# A nanobody against a Bacillus M23 peptidase

The starting design is a 116-residue nanobody whose three CDR loops and framework rest against strands and loops of peptidase M23 from Bacillus, possibly just one domain of it.

Target: MIHTIRSLILLAYCALVINIQFNLEADKTTNRQIKNAADIAVHDASIALNRSELADGKVVFDPKKAEEYFNSSLSKNLNLKGSSSNFQPVKSSFYKTAVKLEKLVFIDDNTVGISFPFVYKDPDFHIREELHGPSVLAVITTDSPRYFAGDSTKITRAAVYEYKK

Starting design: QVQLQESGGGLVQAGGSLRLSCAASGNLSDFSSVGWYRQAPGKEREFVAGILETDIYYADSVKGRFTISRDNAKNTVYLQMNSLKPEDTAVYYCAAKRRSESGLYWGQGTQVTVSS

Backbone model:
């Protein structure tokens, strides 16, 4: 009787510890993956320059192409579908809920009110980035997956790519 | 196409206040950045205040005295200028950039003159 109760308590404890370990690893993986994917996506978006402005010596992004390149890059790297600010995971994706693009900002030679170096601030997402040139900034949020128990952790990452001549 | 129209300029004594308005013909919520520049006679155009998405930026010379705001319902950007100094005398220009476009839009300018 007493050995049976001790074994059940130990089994419940082990199951709890294993579940906590999975949740921590999911959080770490989510943090790393969305940061890496966002970094690649802002870099890919930065390729989309307005060639007419560049001929005049100004680095100015083409917003439609840059957003298209961003969306394609992010969707490929995180196994998502969709073309807007709310990307849905495909069945093979690590993610279980939408990956949300909270912010996609193009800062360039036609942006009103800046001169480089420039400190970009966003209090809502706690962003403070010193920019020395035209840049693409993105903020991405998703829930870390939970496969057994526990509340999902909402993970938000910012990515910035500064265009260099 | 977007047209920007400034208003509210004029003559004011040092220490006084003025409020500039910039009315946009389009939907102001479509702009990634909006703001104000000024150009004094014989000087280059300089930045005064701007809003990049939701964040506000000021030139050091106007911090604490000027306040920029926007009203998306009225498609208008405001510049409240307090504690005006003679060195604030300039033509004030509204500028805006749409998220969907590479180009920059300018207003025609409004004169602000601060007498001592």
């Amino acid at each position: 009787m007493i050995h049976t109760i001790r074994s059940l308590i130990l089994l419940a404890y082990c199951a709890l510890v294993i579940n906590i370990q999975f949740n921590l690893e999911a959080d770490k993986t989510t943090n790393r993956q969305i940061k890496n994917a966002a970094d690649i996506a802002v870099h890919d978006a930065s390729i989309a320059l307005n060639r007419s402005e560049l001929a005049d010596g100004k680095v100015v992004f083409d917003p439609k192409k840059a957003e298209e390149y961003f969306n394609s890059s992010l969707s490929k790297n995180l196994n998502l579908k969709g073309s807007s600010s709310n990307f849905q995971p495909v069945k093979s994706s690590f993610y279980k809920t939408a990956v949300k693009l909270e912010k996609l900002v193009f800062i360039d030679d036609n942006t009103v009110g800046i001169s480089f170096p420039f400190v970009y601030k966003d209090p809502d997402f706690h962003i403070r980035e010193e920019l020395h040139g035209p840049s693409v900034l993105a903020v991405i949020t998703t829930d870390s997956p939970r496969y057994f128990a526990g509340d999902s952790t909402k993970i938000t990452r910012a990515a910035v790519y500064e265009y260099k001549k | 196409q977007v047209q920007l129209q400034e208003s509210g300029g004029g003559l004011v004594q040092a220490g006084g206040s003025l409020r500039l308005s910039c009315a946009a013909s389009g939907n102001l919520s479509d702009f990634s950045s909006v703001g104000w520049y000024r150009q004094a006679p014989g000087k280059e155009r300089e930045f005064v205040a701007g809003i990049l998405e939701t964040d506000i930026y000021y030139a050091d010379s106007v911090k604490g005295r000027f306040t920029i705001s926007r009203d998306n319902a009225k498609n208008t950007v405001y510049l409240q200028m307090n504690s005006l100094k003679p060195e604030d005398t300039a033509v004030y220009y509204c500028a805006a950039k749409r998220r969907s476009e590479s180009g920059l839009y300018w207003g025609q300018g409004t004169q602000v003159t601060v007498s001592s």

With each chain numbered sequentially, the binder's Ser33, Tyr37, Phe47 and Ala95 gather around target Val112 and Gly113. CDR2 lies along the target strand from Phe118 to Asp122, and CDR3 reaches target Asn50, Phe61, Asp108 and Asn110.

All structures and outcomes here come from computation, not laboratory measurement. Each trial substitutes binder residues in the baseline, the best design so far.

## Around the target's Val112 loop

Q: Ala95 packs against target Val112, and Arg99 grazes target Pro63. What does Ala95Phe/Arg99Ile do?

A: It is predicted to weaken binding sharply, leaving no reliable pose. A phenyl ring may not fit where a methyl group meets Val112, though either substitution could be responsible.

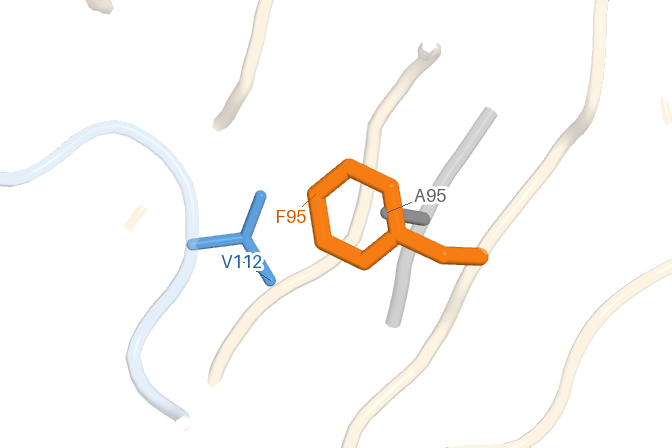
Ala95Phe beside target Val112, with the old side chain gray, the new one orange and target residues blue. The close-ups each come from a single predicted structure, whose polar contacts are dashed; some don't hold up in repeat predictions, and the text doesn't count them.

Q: Tyr57 packs on target Phe118 and hydrogen-bonds to the backbone of target Lys121, while Arg99 grazes Pro63. How does Tyr57Lys/Arg99Tyr fare?

A: It ranks better and becomes the baseline. Lys57 hydrogen-bonds to target Ser115 and the Gly113 backbone, while Tyr99 still only grazes Pro63. Binder Leu52 moves from target Ile107 and Tyr120 to Val112, binder Glu53 settles on Tyr120, and binder Asp55 draws away from target Asp122. Easing that repulsion may help, but neither substitution can take sole credit.

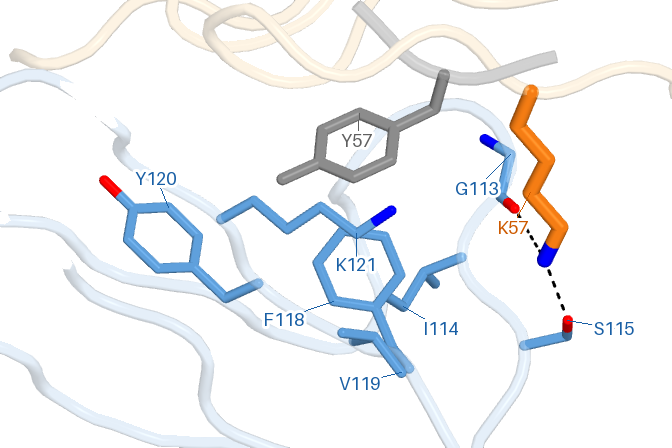
Tyr57Lys with target Gly113 to Ser115 and Phe118 to Lys121.

Q: Ala95 now only brushes target Val112, and Ser100 skims target Pro63 and Lys64. What about Ala95Tyr/Ser100Met?

A: The calculation strongly disfavors it and finds no dependable pose. A second aromatic at 95 suggests crowding again, although Met100 may contribute.

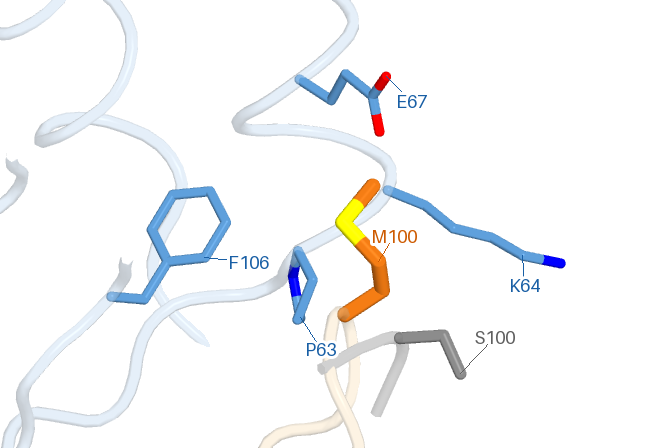
Ser100Met, laid onto the baseline's pose, near target Pro63, Lys64, Glu67 and Phe106.

Q: Gly35 makes only glancing contact with target Val112. What happens with Gly35Val?

A: The modelled interaction gets much weaker, and the placement becomes uncertain. Having no side chain, glycine probably leaves room for the target loop that a branched valine would occupy.

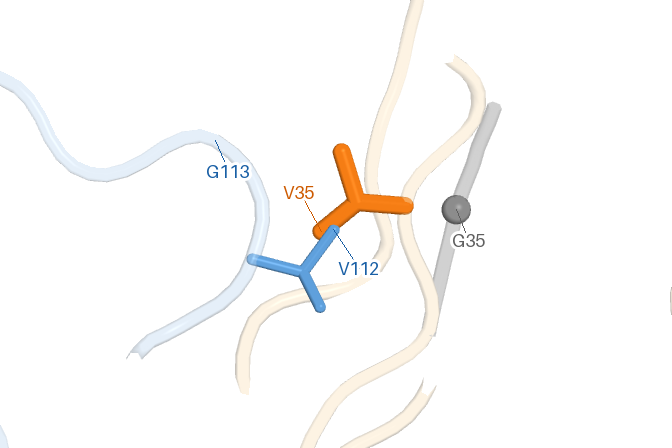
Gly35Val, laid onto the baseline's pose, beside target Val112 and Gly113.

## The CDR3 tip and CDR1

Q: Ser102 packs on target Asn50 and hydrogen-bonds to it and to the backbone of target Phe61, while its own backbone bonds to target Asn110. What does Ser102Arg bring?

A: It is expected to reduce affinity greatly, and no convincing complex emerges. Arginine can donate hydrogen bonds too, but is probably too long to make them where serine's short hydroxyl fits.

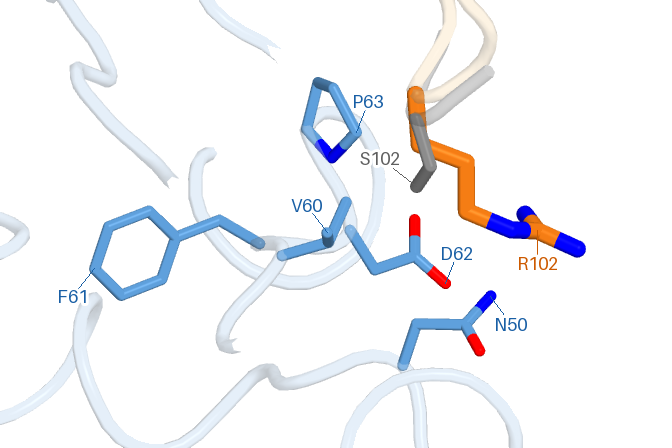
Ser102Arg with target Asn50 and Val60 to Pro63.

Q: Ser100 lightly touches target Pro63 and Lys64, and Glu101 brushes Pro63. How does Ser100Asn/Glu101Pro compare?

A: It ranks far worse, with no trustworthy pose. Such faint contacts do not explain the loss. Proline restricts the backbone and might misplace neighboring Ser102.

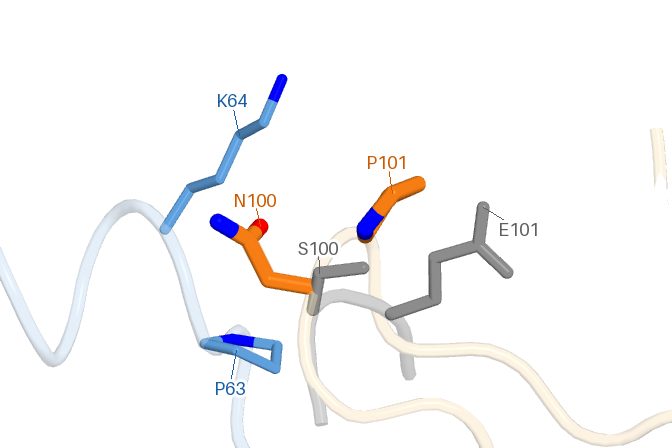
Ser100Asn/Glu101Pro, laid onto the baseline's pose, near target Pro63 and Lys64.

Q: And if the same two residues bordering target Pro63 turn hydrophobic, in Ser100Val/Glu101Leu?

A: Predicted binding falls steeply, again without a settled pose. Proline is therefore not needed for a loss here. The native pair may support the loop's shape, though neither position is tested alone.

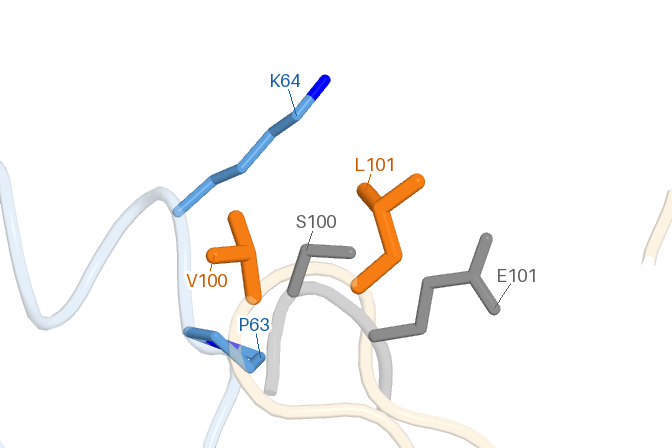
Ser100Val/Glu101Leu, laid onto the baseline's pose, near target Pro63 and Lys64.

Q: Ser33 packs on target Val112 and hydrogen-bonds to its backbone. What follows from Ser33Val?

A: The calculation heavily disfavors it and cannot place the binder reliably. Valine might seem a natural partner for Val112, but it adds bulk and lacks the hydroxyl that probably satisfies the target backbone.

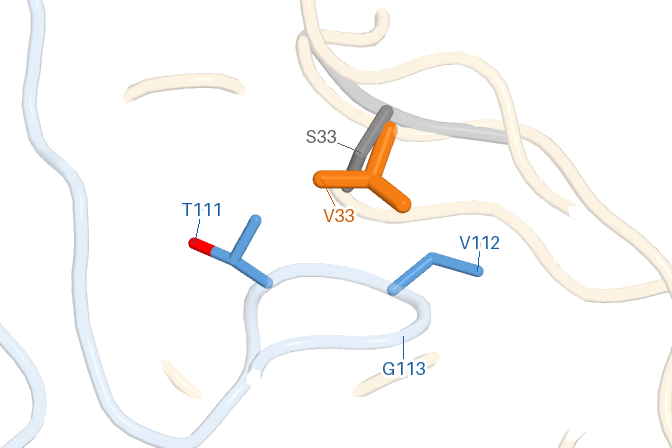
Ser33Val, laid onto the baseline's pose, with target Thr111, Val112 and Gly113.

## The target's strands, facing CDR2 and CDR3

Q: Asp55 makes faint contact with target Phe118, Val119 and Lys121. What is the effect of Asp55Asn?

A: It is predicted to strengthen binding and is carried forward. Asn55 packs on Phe118 and hydrogen-bonds to the Lys121 backbone. Binder Leu52 returns from target Val112 to Ile107 and Tyr120, binder Glu53 gains a hydrogen bond to Tyr120, and Lys57 loses its bond to target Gly113. The amide keeps aspartate's size, adds a hydrogen-bond donor and drops the charge, which probably suits a strand ending in Asp122.

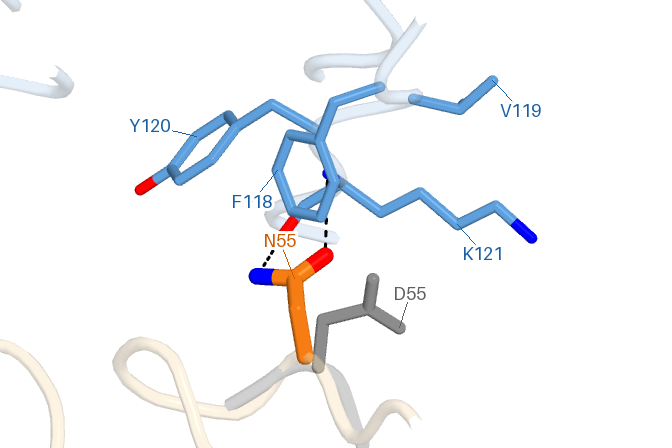
Asp55Asn along target Phe118 to Lys121.

Q: Tyr99 skims target Pro63 and Leu104 to Phe106, and Gly103 brushes target Asn110. Where does Tyr99Leu/Gly103Asp land?

A: It ranks much worse. Leu99 retains only the light touch on Pro63, and Asp103 lies near the target's own Glu53. Lost aromatic surface, repulsion between the acids, or both could be responsible.

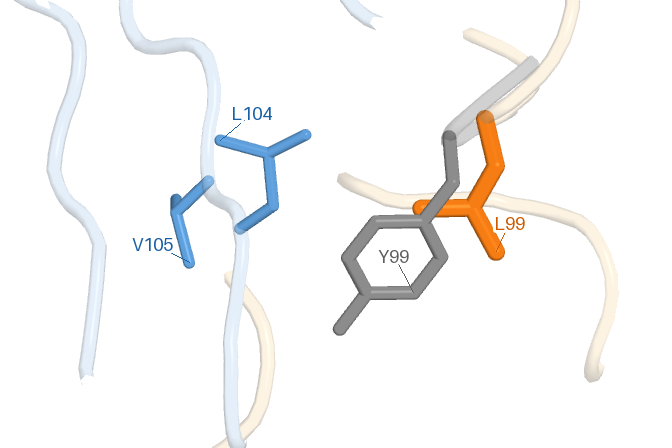
Tyr99Leu with target Leu104 and Val105.

Q: The binder's Glu53 forms a salt bridge with target Lys103, packs on Val105 and hydrogen-bonds to Tyr120, though it sits near Asp122. Tyr99 skims target Pro63 and Leu104 to Phe106. What does Glu53Val/Tyr99Leu do?

A: The modelled interaction weakens greatly. Val53 only packs on Tyr120, and Leu99 only grazes Pro63. Binder Leu52 slips back to target Val112, while binder Thr54 and Asn55 gain bonds to the target backbone. These apparently cannot offset the lost polar contacts, though Leu99 is also a suspect.

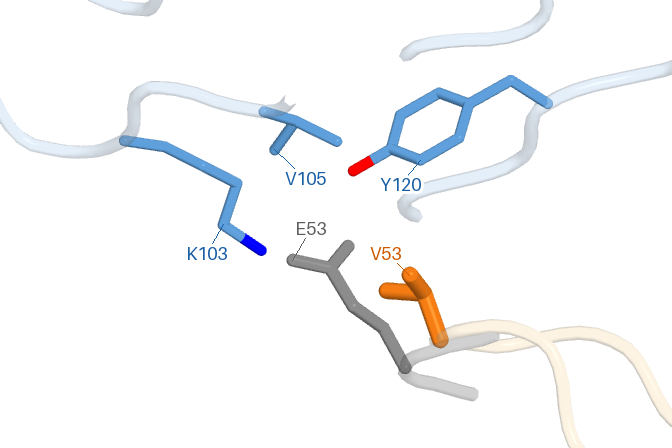
Glu53Val with target Lys103, Val105 and Tyr120.

Q: Binder Glu53 pairs with target Lys103, and Lys97 forms a salt bridge with target Asp108 while packing on Asn110. How does Glu53Tyr/Lys97Gln fare?

A: A large drop in affinity is expected. Tyr53 packs on target Val105, Phe106, Ile107 and Tyr120 and bonds to the Phe106 backbone. Gln97 hydrogen-bonds to Asp108 and stays on Asn110, while binder Leu52 again shifts to Val112. Both salt bridges are gone, and broader packing seems a poor substitute.

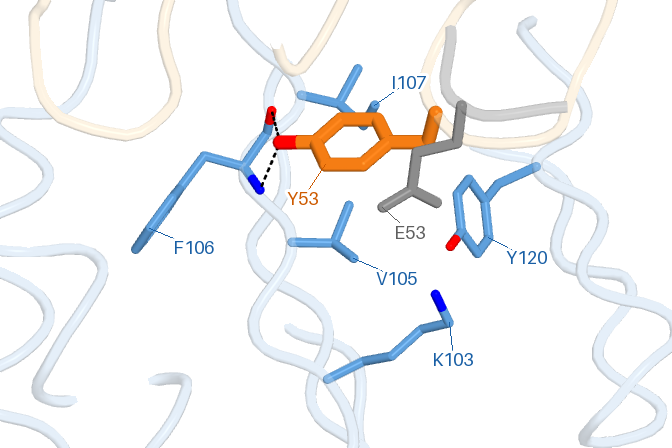
Glu53Tyr with target Lys103, Val105 to Ile107 and Tyr120.

## Between target Asp108 and Lys121

Q: Lys57 hydrogen-bonds to target Ser115, and Gly103 brushes target Asn110. What comes of Lys57Tyr/Gly103Asp?

A: The calculation favors it, making it the new baseline. The restored Tyr57 now hydrogen-bonds to the target's Val112 backbone and packs on Gly113 and Phe118, while binder Asn55 leaves Phe118. Asp103 only brushes Asn110, so tyrosine is the likelier contributor, though it is not isolated. Aspartate's tolerance here casts more suspicion on Leu99 in the earlier pairing.

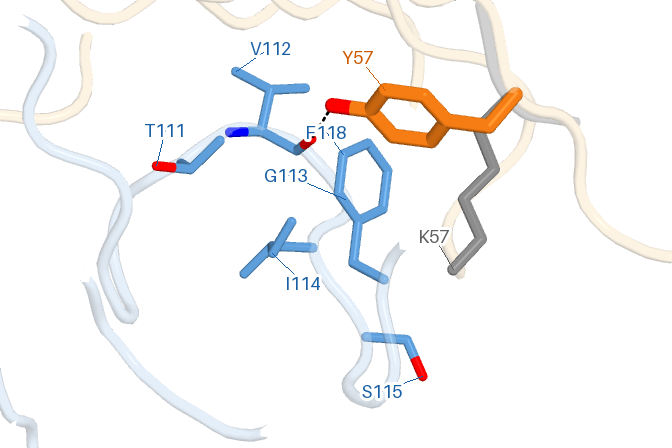
Lys57Tyr with target Thr111 to Ser115 and Phe118.

Q: Tyr57 now bonds to the target's Val112 backbone, and Ala95 lightly touches Val112. What about Tyr57Phe/Ala95Val?

A: It ranks worse. Phe57 packs on target Ile114 and Phe118 but has no hydroxyl for the hydrogen bond. Val95 packs on Val112, while binder Tyr37 loses both its packing there and its bond to the Gly113 backbone. Either the missing hydroxyl or crowding of Tyr37 could explain the decline.

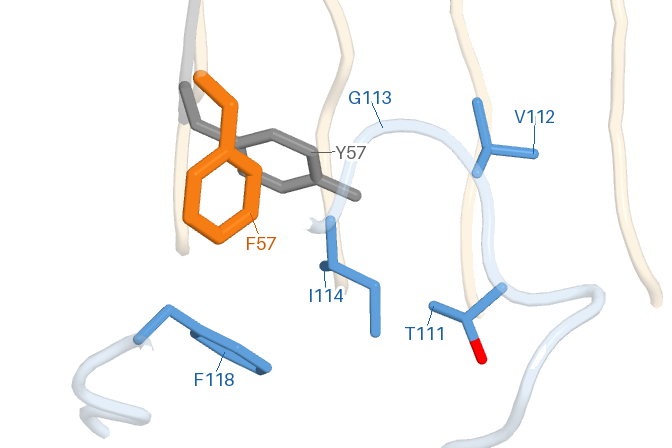
Tyr57Phe with target Thr111 to Ile114 and Phe118.

Q: Asn55 packs on target Lys121 and bonds to its backbone, and Lys97 pairs with target Asp108. What does Asn55Phe/Lys97Leu do?

A: It is predicted to weaken binding greatly. Phe55 spreads over target Phe118 to Lys121, Leu97 stays on Asn110, and other binder residues gain packing. However, the backbone bond and the salt bridge vanish, as does binder Glu53's bond to target Tyr120. Added hydrophobic contact again seems unable to replace polar pairing.

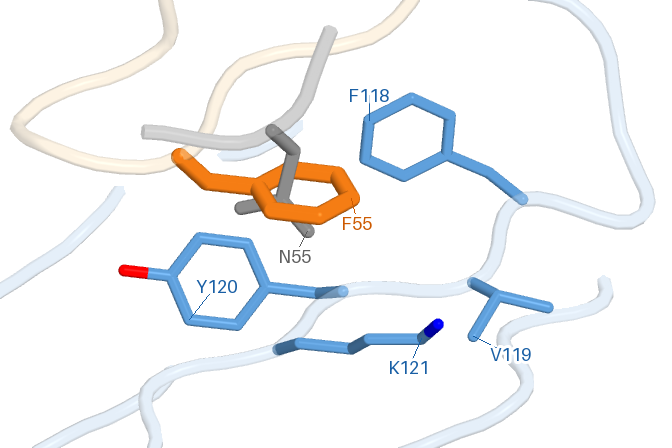
Asn55Phe along target Phe118 to Lys121.

## What this target wants

The best design carries Asp55Asn/Arg99Tyr/Gly103Asp, with position 57 back at tyrosine. It ranks far better than the start, and its interface is predicted with confidence.

Final design: QVQLQESGGGLVQAGGSLRLSCAASGNLSDFSSVGWYRQAPGKEREFVAGILETNIYYADSVKGRFTISRDNAKNTVYLQMNSLKPEDTAVYYCAAKRYSESDLYWGQGTQVTVSS

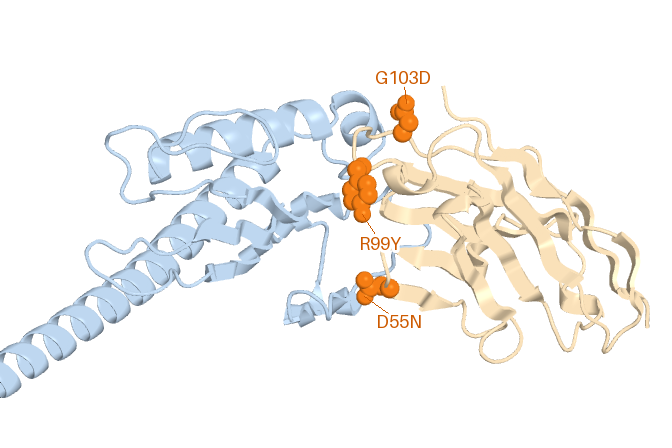
The final complex, with the target pale blue, the binder pale orange and side chains that differ from the start as orange spheres.

Around target Val112 and Gly113, the predictions favor small binder residues, namely Ser33, Gly35 and Ala95, alongside aromatic Tyr37, Phe47 and Tyr57. The hydroxyls of Ser33, Tyr37 and Tyr57 suit this loop's exposed backbone.

Along the target's strands, they favor hydrophobic Leu52 against Ile107 and Tyr120, and neutral Asn55 at the Lys121 backbone. Binder Glu53 and Lys97 supply opposite charges to target Lys103 and Asp108, and Tyr99 appears preferable to leucine, although all three are tested only in pairs. At the CDR3 tip, small polar Ser102 suits target Asn50 and Phe61, with Ser100 and Glu101 best left unchanged.

The calculations argue against adding bulk at binder positions 33, 35, 95 or 102, keeping an acid at 55, or trading salt bridges and backbone hydrogen bonds for extra packing.